Designing a nanobody against ribosomal protein uL13

The target was uL13, a protein of the large ribosomal subunit, from the Parcubacteria group; the sequence used may cover just one domain. The site spanned a strand near its N-terminus, the face of a helix and nearby loops.

Target sequence: MEHTTIEATGKKIGRLASEIAILLMGKNRPDFARNAIPNIKVKVTNASKISVTSKKMDNEVYKNYSGYPGGLKERPMKKVVADKGMKEVLRIAIKGMLPKNKLRDRMMKNLIISE

Starting nanobody: QVQLVESGGGLVQAGDSLRLSCAASGRIPSTYAIAWFRQAPGKEREFVAAISWRSGITYYADSVRGRFTISKDNAKNTVNLRMNSLKSEDTAIYYCAAGTLGYLLYGNKYVGKAYWGQGTQVTVSS

In silico complex, binder last:
Amino acid sequence: MEHTTIEATGKKIGRLASEIAILLMGKNRPDFARNAIPNIKVKVTNASKISVTSKKMDNEVYKNYSGYPGGLKERPMKKVVADKGMKEVLRIAIKGMLPKNKLRDRMMKNLIISE
Amino acid sequence: QVQLVESGGGLVQAGDSLRLSCAASGRIPSTYAIAWFRQAPGKEREFVAAISWRSGITYYADSVRGRFTISKDNAKNTVNLRMNSLKSEDTAIYYCAAGTLGYLLYGNKYVGKAYWGQGTQVTVSS
Repeated sequence: MEHTTIEATGKKIGRLASEIAILLMGKNRPDFARNAIPNIKVKVTNASKISVTSKKMDNEVYKNYSGYPGGLKERPMKKVVADKGMKEVLRIAIKGMLPKNKLRDRMMKNLIISE
Repeated sequence: QVQLVESGGGLVQAGDSLRLSCAASGRIPSTYAIAWFRQAPGKEREFVAAISWRSGITYYADSVRGRFTISKDNAKNTVNLRMNSLKSEDTAIYYCAAGTLGYLLYGNKYVGKAYWGQGTQVTVSS
């Protein structure tokens, strides 16, 4: 399986995430094969050096609903960075740009992010 | 519709640096990337590096990461490959290509085609 390495240093997270999402999805929709995903790996290096403004770091919030009354959880981006690093922030951004279907988690398995 | 001309090849010694240039004539679609490929004698053409035209995001093969740098100049419609710490295994004909990013990186797993330059020889003596 071929690997191509993306240099993340200094890149804005939105541009980086949108381009990676396009690669993970592929351009083809196979007329003859259902649930086809390109057999590729996308490797990202230096994710810790991705450019994010302090305004976005402080103000961006990730929401998670637990399914119980009053169960909405909100995590600031800065807390996600503190707990799991910039790689998790990038992963969340990419996943949010993928189609919300059964293939999304499989597409995400083709993504390798290192700091 | 896009025509590419490489320049900057030559004979150098191991450890030296070299700068290749790729001049594009015609309009480069914003969804395109410009890439460098190389082909050593008796080997298949292999990907070296690419840069997306709009985003400027760069891509490298593992064999050159850390040694080669790809950059673009939108005003001149050129892409440059700075090759540092050259090794004898870098000896090849280097080709510039333009096309959609997925096709350049992953070939026929994506729909597309590439426009190719004529190539420029790089020879690294030990």

All structures and binding outcomes here came from computation, and none was measured. Numbering is sequential along each chain, with no antibody scheme applied.

In the starting model, nanobody CDR2 residues S52, S55 and Y59 hydrogen-bonded to target E19 on the helix. Nanobody T58 and Y60 paired backbone to backbone with target E7 and T5, while CDR3 covered target L23 and its surroundings. Each step made replacements in the parent, meaning the best nanobody so far.

1. S52D with Y106H came out far behind in the prediction. S52 had bonded to target E19, and Y106 had rested on target L23 and I40 while bonding to the target K41 backbone. The variant could not be placed reliably. Aspartate might repel the glutamate, and histidine offers less nonpolar surface, so either could have contributed.

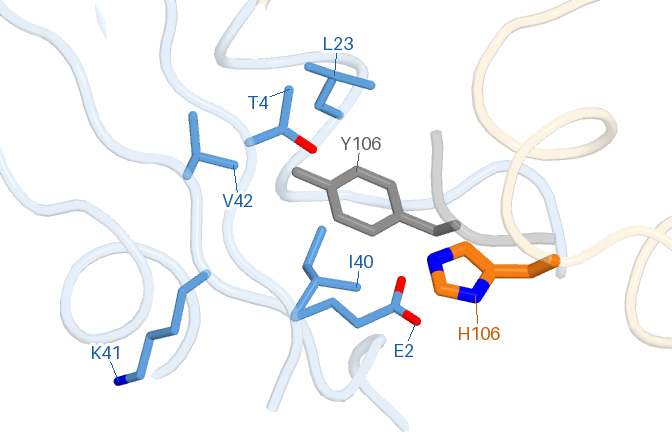
Y106H overlaid on the parent's pose near target L23, I40 and K41, with the old side chain gray, the new one orange and target residues blue. In every panel, a dashed line is a polar contact in that particular model; a bond that most other predictions lack is treated as absent in the text.

2. S55A and Y59W were predicted to diminish binding sharply. Both original residues had bonded to target E19, and Y59 had also lain against target T4 and I6. No dependable pose emerged, but removing the hydroxyls plausibly deprived the carboxylate of well-placed donors.

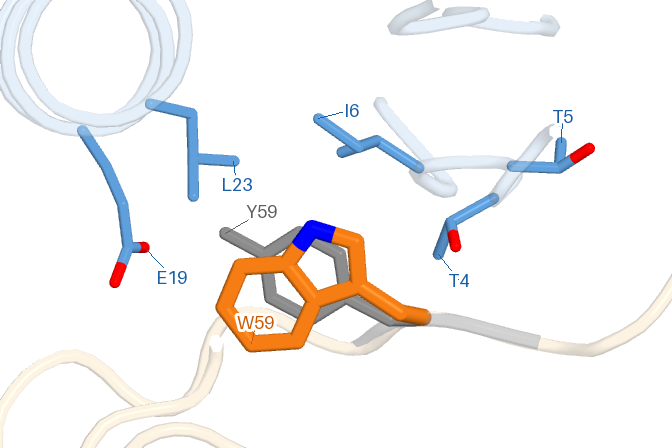
Y59W laid onto the parent's pose beside target T4, I6 and E19.

3. Combining I57V, Y59W and L105Y put the design far behind in the prediction. I57 had contacted target L16 and E19, and L105 target T4 and L23; the new contacts were uncertain. Tryptophan again displaced the tyrosine bonded to target E19, making it a suspect, though it was never tested alone.

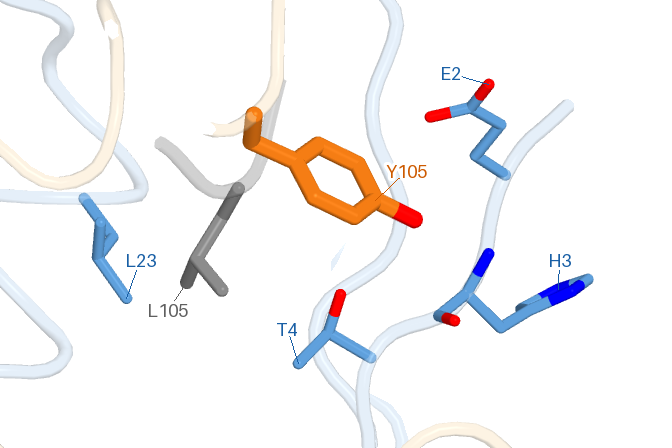
L105Y superimposed on the parent's pose near target T4 and L23.

4. L101F plus G102R came out behind in the prediction. L101 had sat against target E19 and L23, with G102 just grazing the latter. The larger side chains may have been hard to accommodate together, although the model was too uncertain to show this.

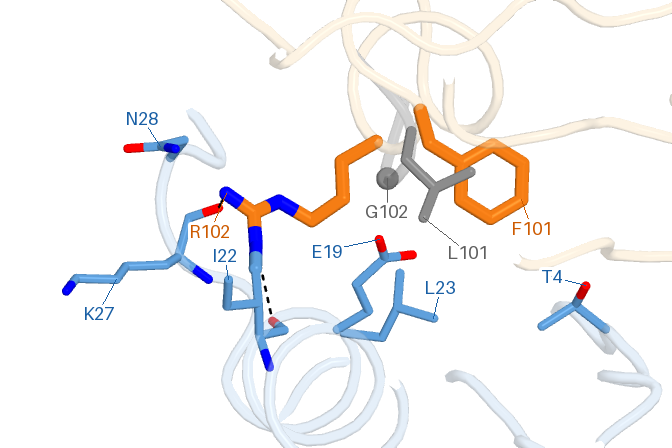
L101F and G102R with target E19, I22, L23 and N28.

5. I57F, K109F and Y110W were predicted to diminish binding greatly. I57 had leaned on the target helix, while K109 and Y110 had bonded to the backbone of target N39 and L23. The variant's placement was unresolved. Crowding by the larger rings or lost hydrogen bonds could account for the result.

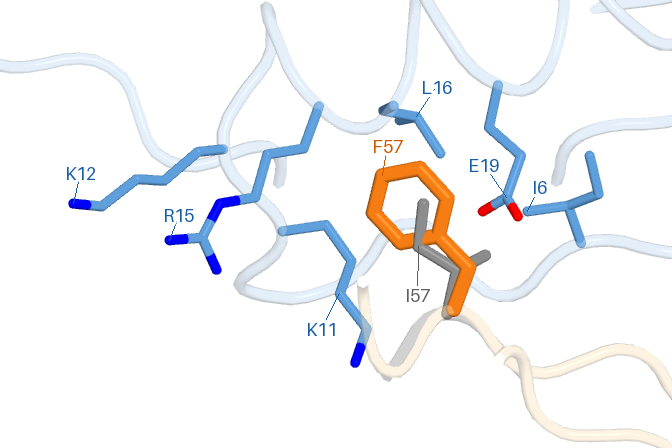
I57F overlaid on the parent's pose among target K11, R15, L16 and E19.

6. With Y59F and Y106I, the design fell far behind in the prediction. The tyrosines had bonded to target E19 and the target K41 backbone, and no trustworthy pose remained. Phenylalanine keeps the ring and drops only the hydroxyl, hinting that the Y59 hydroxyl mattered, but Y106I could equally have been responsible.

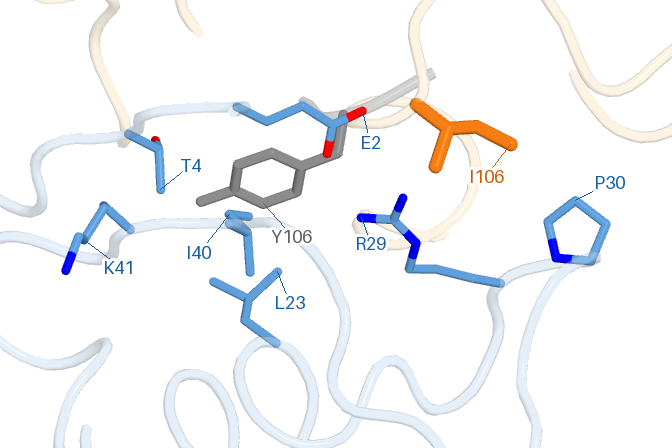
Y106I with target L23, I40 and K41.

7. I57Y and L105Q brought a large drop in predicted binding. Both exchanged an aliphatic side chain for a more polar one, beside target L16 and L23 respectively. Those leucines probably favor nonpolar partners, though the new contacts could not be established.

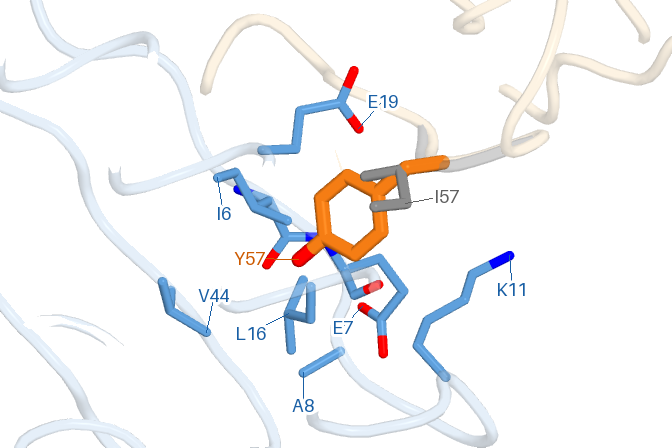
I57Y laid onto the parent's pose near target K11, L16 and E19.

8. L105N with K109V came out far behind in the prediction, leaving the starting design as the parent. The variant had no reliable pose. Short, polar asparagine would probably cover target T4 and L23 poorly, and valine lacks the reach and amino group of the lysine that had bonded to the target N39 backbone.

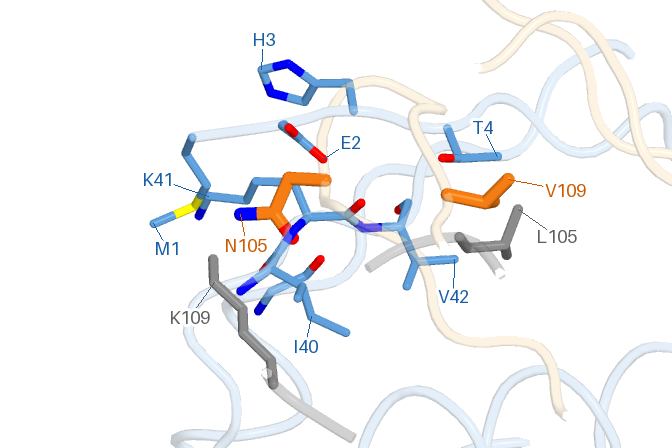
L105N and K109V superimposed on the parent's pose near target T4, I40 and K41.

9. R54E, T58L and L101I were predicted to boost binding, and this variant became the parent. R54 had lacked a steady contact, whereas E54 brushed target R15, perhaps improving the charge match. L58 kept the backbone bond to target E7, which needs no particular side chain. I101 touched target E19 and L23 more lightly than leucine had, and nanobody D62 gained contact with target H3. No single replacement could be credited.

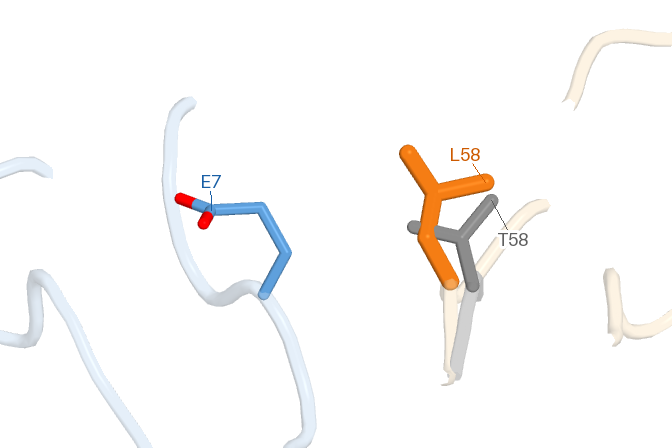
T58L beside target E7.

10. L58I and Y59I left the design far behind in the prediction. L58 had paired with target E7, and Y59 had lain among target T4, I6 and L23 while bonding to target E19. The new arrangement was uncertain, but isoleucine at 59 could supply neither the ring nor the hydroxyl.

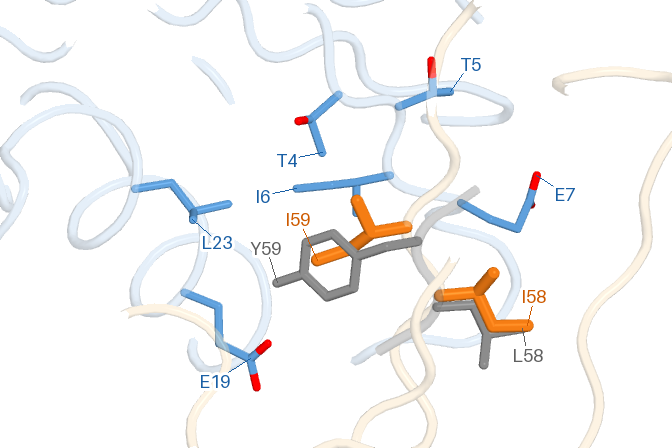
L58I and Y59I with target I6, E7, E19 and L23.

11. I101L, K109E and V111P were predicted to diminish binding substantially. L101 settled against target L23, position 109 traded a glancing contact with target N39 for one with target P38, and proline met target R29 more loosely than valine had. Nanobody I57 gained contact with target K11, while nanobody D62 lost target H3. These modest shifts did not explain so large a loss; proline or the charge reversal may have disturbed CDR3.

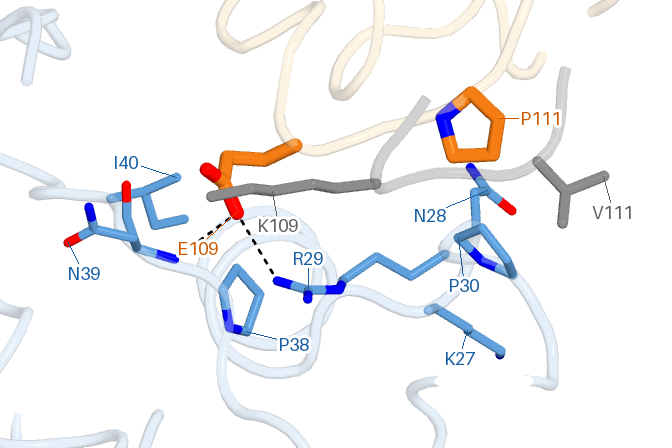
K109E and V111P near target R29, P38 and N39.

12. L58F, Y59T and Y106F together came out far behind in the prediction. The model could not say whether the backbone pairing with target E7 survived. Threonine has a hydroxyl but is probably too short to reach target E19, and F106 lacked the hydroxyl likely responsible for bonding to the target K41 backbone.

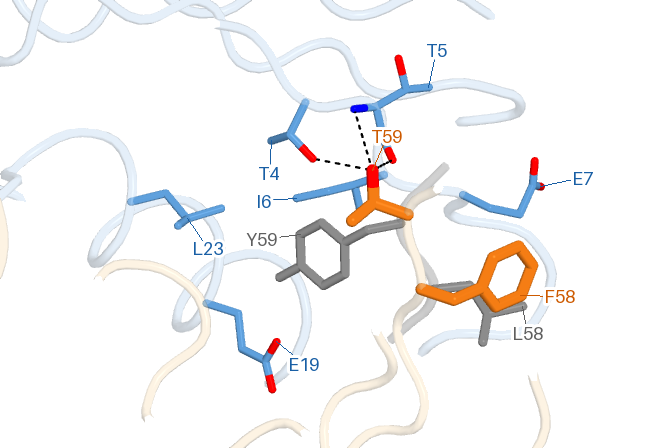
L58F and Y59T with target T5, E7 and E19.

13. G102L with L105F came out about level in the prediction, so the parent was kept. L102 reached target I22 and G26, where glycine had only skimmed target L23, and F105 added target L23 to its contact with target T4. Nanobody I57 and L58 also gained packing. However, nanobody F47, Y59 and D62 lost contacts along the target's N-terminal strand, and nanobody R65 approached the like-charged target K43, possibly cancelling the gains.

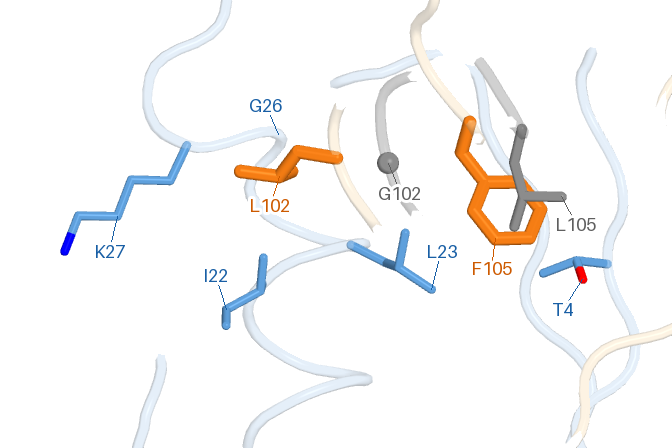
G102L and L105F with target T4, I22, L23 and G26.

14. S52N and G56R were predicted to diminish binding severely. S52 had bonded to target E19, and the G56 backbone to target K11. With no credible pose to inspect, the cause remained an inference: serine's small size may have suited the space, or the turn may have needed glycine's flexibility.

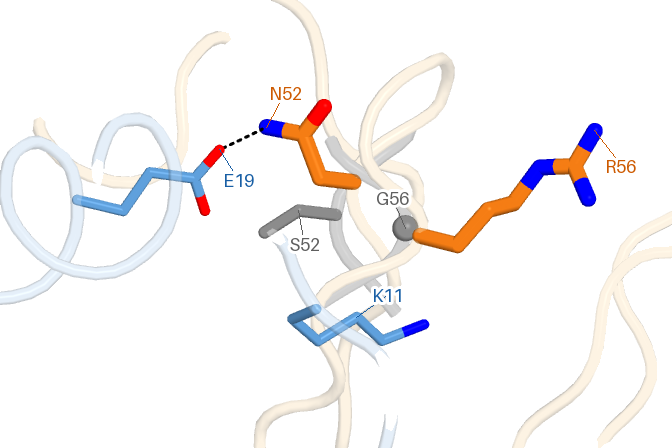
S52N and G56R beside target K11 and E19.

15. T100R with L105F came out ahead in the prediction, and both were carried forward. T100 had made no lasting contact, whereas the longer arginine lay against target N28 and hydrogen-bonded to it. F105 only grazed target T4, where leucine had sat more closely. The pose shifted: nanobody S55, I57 and Y103 gained contact with target R15, K11 and N28 respectively, as some packing at target H3 and T4 was lost. Since L105F had brought no net gain in step 13, arginine was the likelier contributor, though it was not isolated.

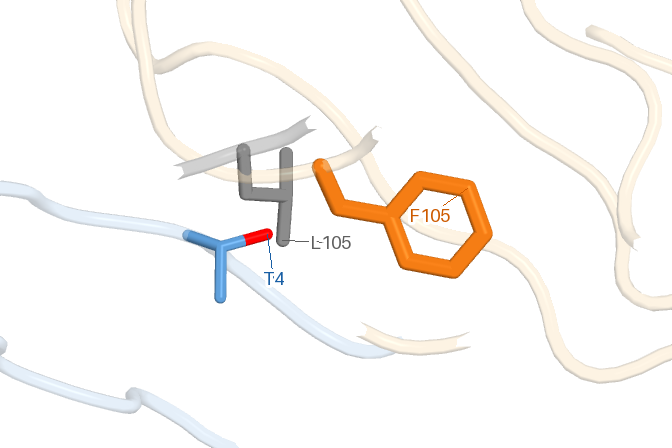
L105F beside target T4.

16. N108R and A114V were predicted to boost binding, and both were kept. Neither CDR3 position held a steady target contact before or after. Elsewhere, nanobody Y106 gained packing against target G26 and P38, while nanobody R100 lost it at target N28 and nanobody Y103 at target R29 and P30. Direct contacts did not explain the gain, which may have reflected a change in loop shape.

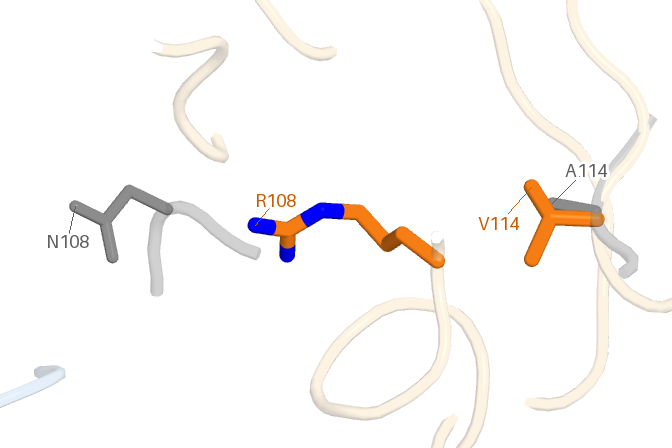
N108R and A114V with the parent laid onto the new pose and no target residue near enough to draw.

The best design came from step 16 and finished far ahead of the start in the prediction, with a confidently modelled interface. It carried R54E, T58L, T100R, L101I, L105F, N108R and A114V.

Final nanobody: QVQLVESGGGLVQAGDSLRLSCAASGRIPSTYAIAWFRQAPGKEREFVAAISWESGILYYADSVRGRFTISKDNAKNTVNLRMNSLKSEDTAIYYCAAGRIGYLFYGRKYVGKVYWGQGTQVTVSS

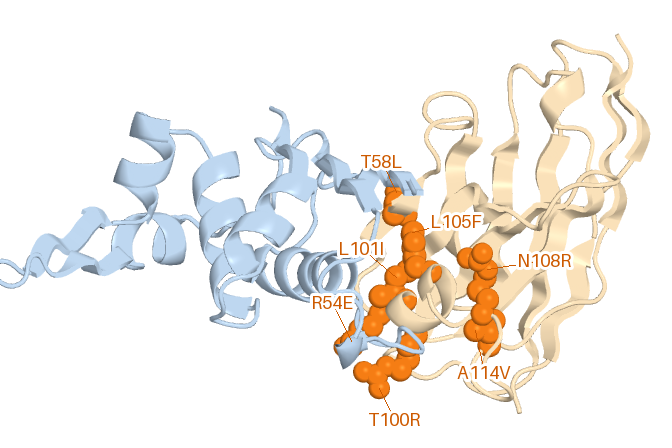
The whole final complex, with the target pale blue, the nanobody pale orange and side chains that differ from the start as orange spheres.

The predictions favored a binder that surrounded target E19 with hydroxyls: serines at 52 and 55 and tyrosine at 59. Beside these, glycine at 56 bonded to target K11, and isoleucine at 57 fitted against target K11, R15, L16 and E19. Binder positions 58 and 60 held the target strand through their backbones, with leucine tolerated at 58, and framework D62 bonded to target T5.

In CDR3, the favored design covered the target with aromatic rings. Binder F105 ended up against target T4, L23 and I40, binder Y106 bonded to the target L23 backbone, and binder Y103 and Y110 lay along the target loop from N28 to P30. Every predicted gain included a replacement at a position with no steady contact beforehand, making such positions reasonable places to explore.

The predictions argued against replacing the binder's E19 partners, Y106 or K109, putting aromatics at 57, or putting polar side chains at 105. Because replacements always came in groups, these cautions were best supported where the pattern recurred, above all at binder Y59.